Fitting a minibinder to an IrrE-like domain

A methionine sits on a helix of our target, an IrrE N-terminal-like domain-containing protein, with a tyrosine next door and charged residues nearby. A 94-residue minibinder lies across it. All changes in binding below are a computer model's judgments of predicted structures, and nothing is measured.

Target sequence: MRLSDETYEEIKQAVADMFVDYDIKGVPLCAFEVATKIGMTVMPYSALDSATWLKAVGYSEDGYSIETNEGEWIIYYNDEDKDYSRINQTIMHEVGHYVLGHIEEGEVEEAEAKFFAKYALASPPLIHNMKKEQTTENVMEAFDIGYMAACYALQYYRKWMKYGEREYVSYEIQILEQLEIEVA

Starting binder: MSIEEKIKEELEKLDIDELIDALEDFLKIFEKLSKSGNKSAKAIAEQIKSVLKRVVKELDDDDDDDGDFDDESLRQFLITQFTRFLLQFIKSKQ

That methionine is target M148. The binder surrounds it with I20 and E24 from helix 2 and L52 and V56 from helix 3. Each mutant is built on the best design so far, called the baseline, and compared with it. Residues belong to the binder unless marked as the target's.

Problem: What do K53E, V56A and F69Y do to the starting design?

Solution: Computed binding goes down, and the binder's placement becomes uncertain. K53 had rested against target Y147 and C151, and V56 against target M148, C151, Y152 and Q155. Loop residue F69 had no stable contact. No single substitution can be blamed.

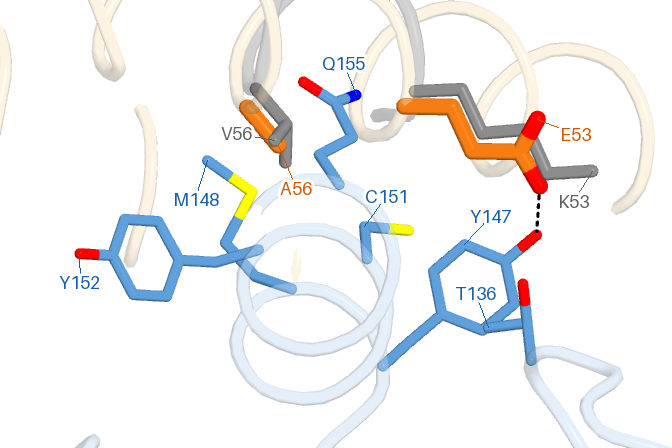
V56A and K53E near target Y147, M148 and C151, with old side chains gray, new ones orange and target residues blue. Here and below, any dashes link polar atoms that lie close in one sampled model; the description keeps to bonds found in a majority of the models.

Problem: How about D21N, K53E and Q76L?

Solution: This mutant comes out ahead in the prediction and becomes the baseline. N21 gives up a salt bridge to target R86 but still touches it, and its neutral amide may ease repulsion from target D62. E53 trades lysine's packing for a hydrogen bond to target Y147. Position 76, in helix 4, makes no lasting contact either way.

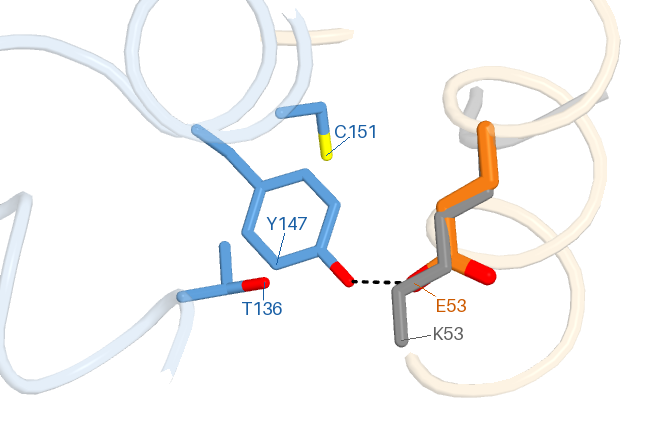
K53E beside target T136, Y147 and C151.

Problem: What follows from D60V, D64S and D66I?

Solution: The set is computed to be unfavorable, with no reliable pose. D60 had touched target Q155 and formed a salt bridge with target K159, a bond valine cannot make. The other two aspartates had no steady partners.

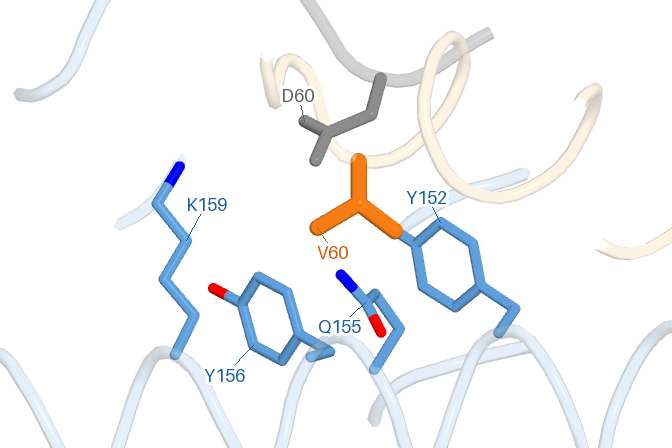
D60V among target Y152, Q155, Y156 and K159.

Problem: Where do N21Q, D25Y, E53W and V56L lead?

Solution: Computed binding goes down sharply, leaving no clear docking position. All four side chains grow. Leucine may crowd the spot valine occupied against target M148 and C151, while tryptophan replaces the glutamate bonded to target Y147.

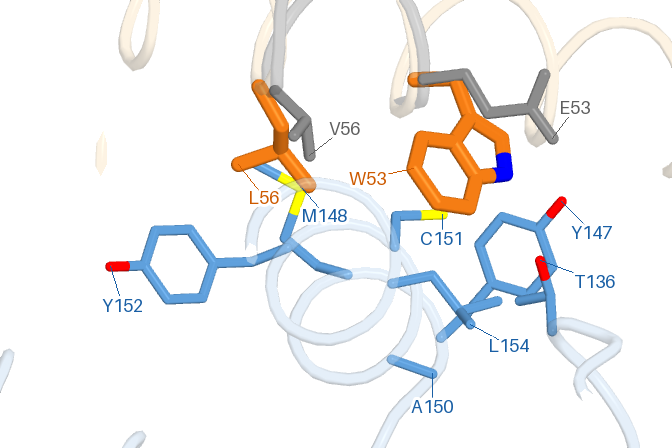
V56L and E53W overlaid on the baseline pose, near target Y147, M148 and C151.

Problem: What happens with I20M, D25E, L27D and D60F?

Solution: The mutant comes out far behind in the prediction and cannot be placed with confidence. I20 had covered target M148, and L27 target Y147. A charge at 27 plausibly suits that ring poorly, and F60 cannot keep the salt bridge to target K159.

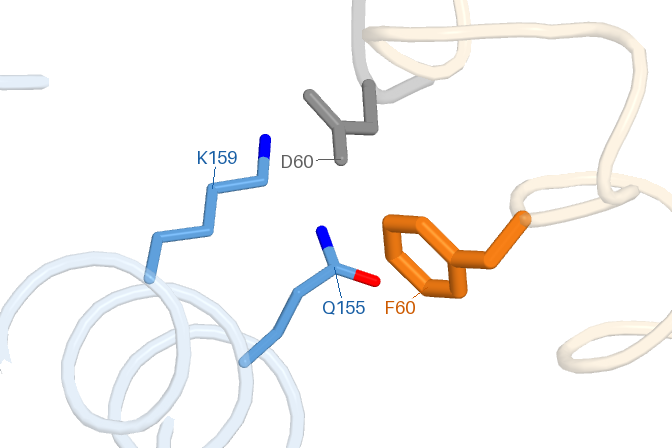
D60F overlaid on the baseline pose, beside target Q155 and K159.

Problem: How do E24M, K49L, L59I and D62N fare?

Solution: They are computed to be strongly unfavorable, and the pose is unresolved. E24 had hydrogen-bonded to the backbone of target Y147 and M148, which methionine cannot mimic. The charges that paired K49 with target E137, and D62 with target R2 and K159, also disappear.

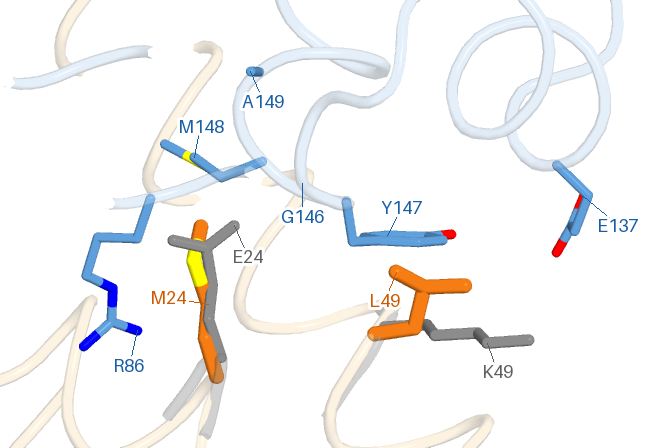
E24M and K49L overlaid on the baseline pose, near target E137, Y147 and M148.

Problem: What about L52Y, D63E and D64S?

Solution: Computed binding goes far down, with no dependable structure. L52 had nestled against target Y147 and M148, where tyrosine may be too bulky. Neither aspartate had a regular contact.

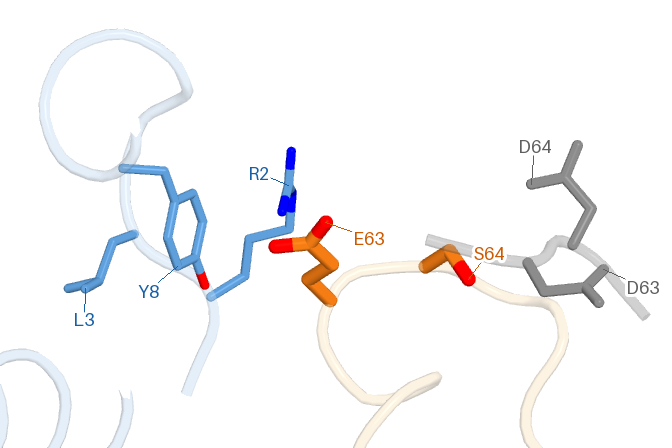
D63E and D64S overlaid on the baseline pose, near target R2, L3 and Y8.

Problem: What is the effect of E18Y, E24A, L27A and K57S?

Solution: In the prediction, this mutant falls well behind and finds no settled position. E18Y removes a like charge near target E61, but alanines can neither make E24's bonds to the target backbone nor match L27's reach toward target Y147.

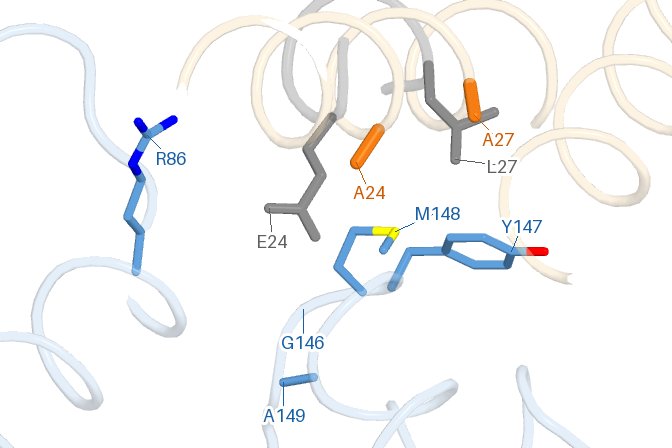
E24A and L27A near target G146, Y147 and M148.

Problem: How does the interface respond to D17E, E53D and D60E?

Solution: Computed binding drops steeply, and the pose becomes doubtful. The original residues had engaged target K114, Y147 and K159, respectively. Every charge is preserved, which suggests that side-chain length matters at one or more of these positions.

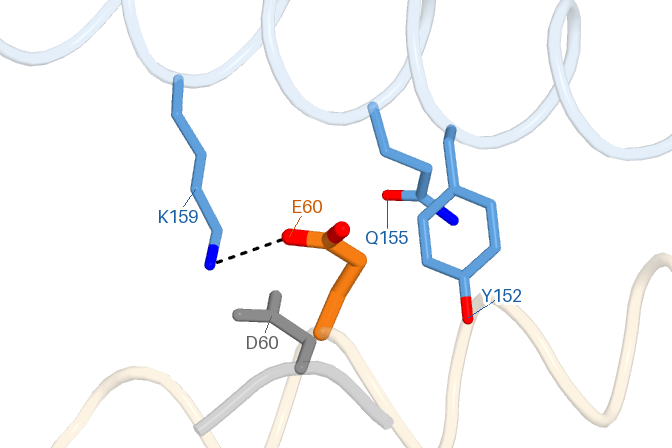
D60E beside target Y152, Q155 and K159.

Problem: What comes of E24Q, E53I and L59I?

Solution: The trio is computed to be very unfavorable, with no trustworthy placement. Neutral glutamine may hold the target backbone less well than E24 does, and isoleucine cannot reproduce E53's hydrogen bond. L59 had only grazed target M148.

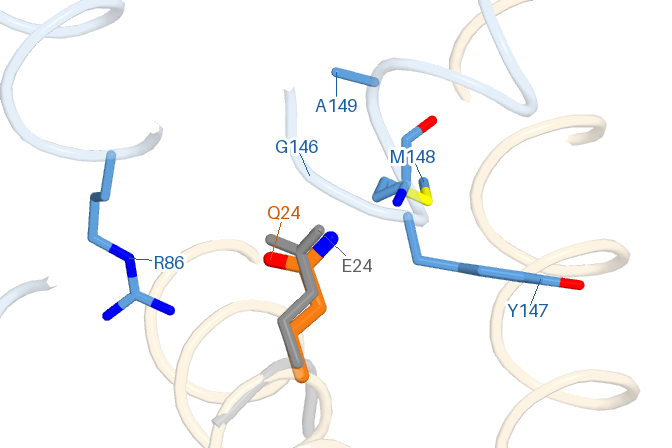
E24Q overlaid on the baseline pose, near target G146, Y147 and M148.

Problem: What happens with V56A, D60V, D63E and D64S?

Solution: Computed binding goes up sharply, making this the baseline. A56 still fits against target M148, C151 and Y152. V60 exchanges a salt bridge for packing across target Y152, Q155, Y156 and K159, a surface whose rings suit a nonpolar side chain. E63 reaches target Y8 and hydrogen-bonds to target Y152, while S64 bonds to target K159. L59 now meets target Y152 too, though D62 loses its bridge to target R2.

Each of these substitutions appears in an earlier losing mutant. Perhaps the smaller residue at 56 lets helix 3 settle so that the others can engage, but their separate contributions are unknown.

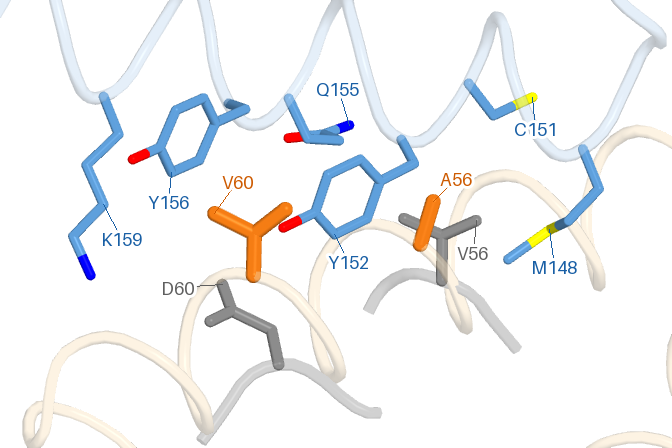
V56A and D60V along target M148, C151, Y152, Y156 and K159.

Problem: How do D17L, K49R and L52I fare?

Solution: They come out far behind in the prediction. The salt bridges from D17 to target K114 and from K49 to target E137 both vanish, although arginine keeps the positive charge. I52 retains leucine's partners, so the lost bridges are a plausible cause.

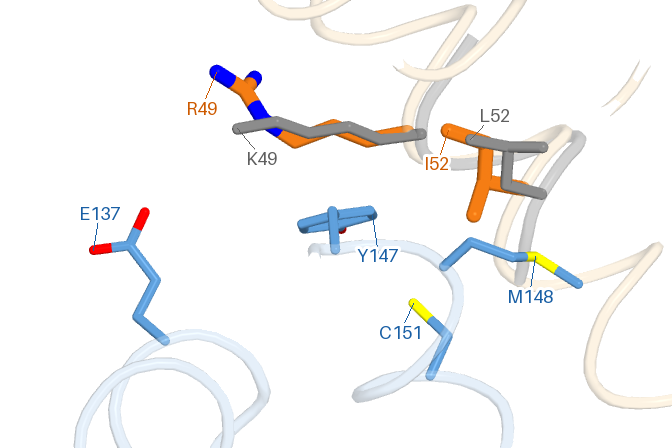
L52I and K49R near target E137, Y147 and M148.

Problem: What do D17E, N21P, A56M and V60A do?

Solution: Computed binding goes down heavily, and no convincing pose emerges. Proline may distort helix 2, methionine may overfill the space at 56, and alanine at 60 offers less surface to target Y152 and Y156.

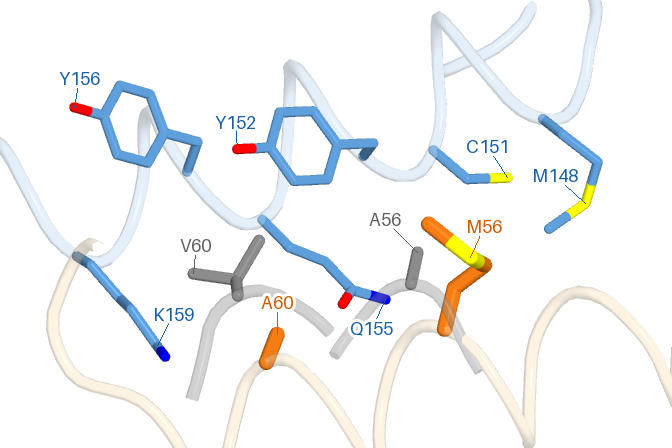
V60A and A56M near target M148, Y152 and Y156.

Problem: Where do I3A, K57E and D66G lead?

Solution: The prediction is about level, so the baseline stays. Position 57 leans on target Q155 with either charge, and position 3, in helix 1, has no stable contact. Loop residue D66 loses a salt bridge to target K159, which therefore seems dispensable here.

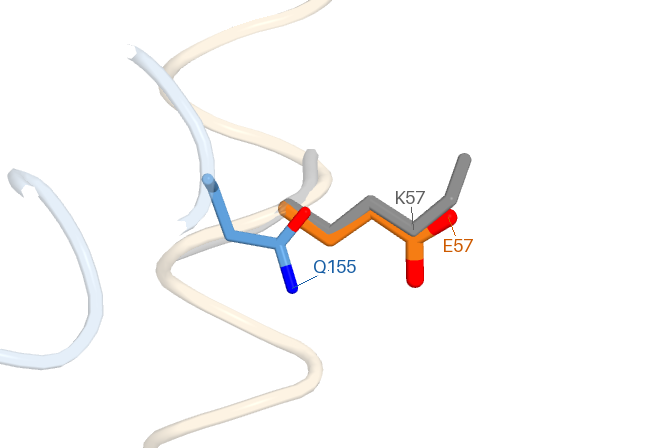
K57E beside target Q155.

Problem: What about E24F, K28V and A56I?

Solution: This combination is computed to be highly unfavorable, and its docking is uncertain. It removes the groups that bond E24 to the target backbone and K28 to target D83. It also puts a branched side chain where alanine had fitted against target M148.

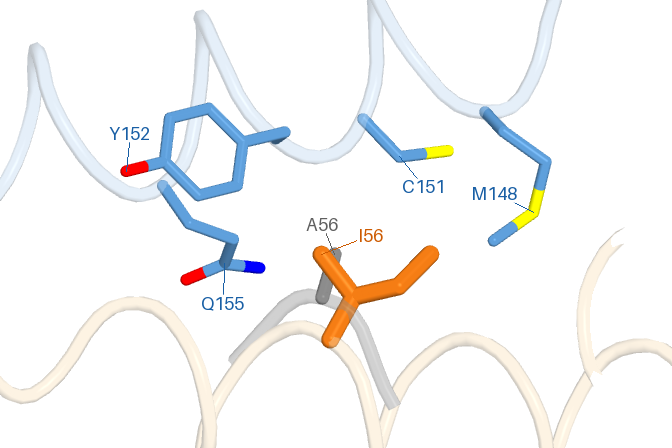
A56I among target M148, C151, Y152 and Q155.

Problem: What follows from D62T, D65G and D66I?

Solution: The mutant comes out ahead in the prediction and becomes the baseline. Around the end of helix 3, T62 and G65 only brush target R2, and I66 gives up the bridge to target K159. These contacts do not explain the gain.

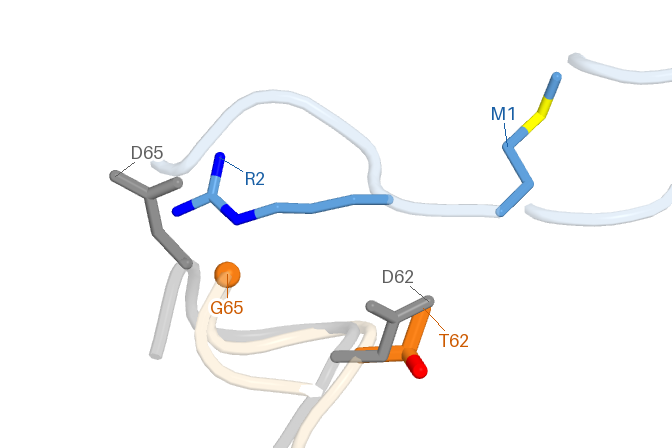
D65G and D62T near target M1 and R2.

This last baseline is the best design overall, far ahead of the start in predicted binding and with a confidently modelled interface. It carries D21N, K53E, V56A, D60V, D62T, D63E, D64S, D65G, D66I and Q76L.

Final binder: MSIEEKIKEELEKLDIDELINALEDFLKIFEKLSKSGNKSAKAIAEQIKSVLERVAKELVDTESGIGDFDDESLRLFLITQFTRFLLQFIKSKQ

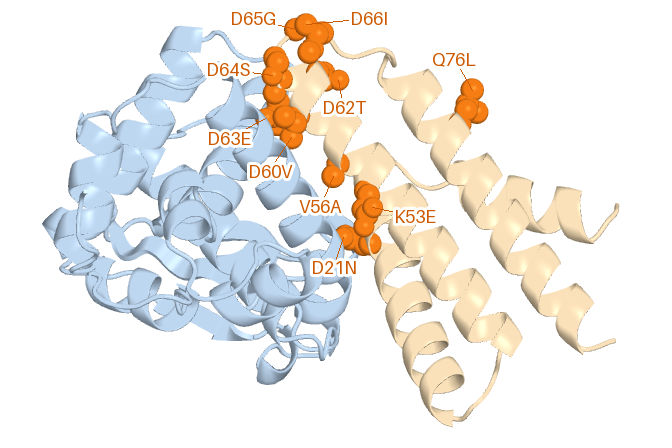
The final complex, with the target pale blue, the binder pale orange and side chains that differ from the start as orange spheres.

So what does this target want? The predictions favor a nonpolar cover over target Y147 and M148, supplied by I20, L27, L52, V55 and a small A56. Farther along helix 3, they favor A56 in combination with a nonpolar V60 against target Y152 and Y156, plus hydrogen bonds from E63 to target Y152 and from S64 to target K159.

Around that core, they favor glutamate at 24 for the target backbone, glutamate at 53 for target Y147, and a neutral N21. Complementary charges line the rim: D17, D25, K28, K49 and E63 pair with target K114, R86, D83, E137 and K118, respectively.

The predictions argue against replacing E24, adding bulk at 52 or 56, shrinking or charging L27, and breaking the bridges at 17 and 49, even with similar residues. Every mutant changes several positions, so these preferences are inferences from combinations, and a substitution's value can depend on its neighbors.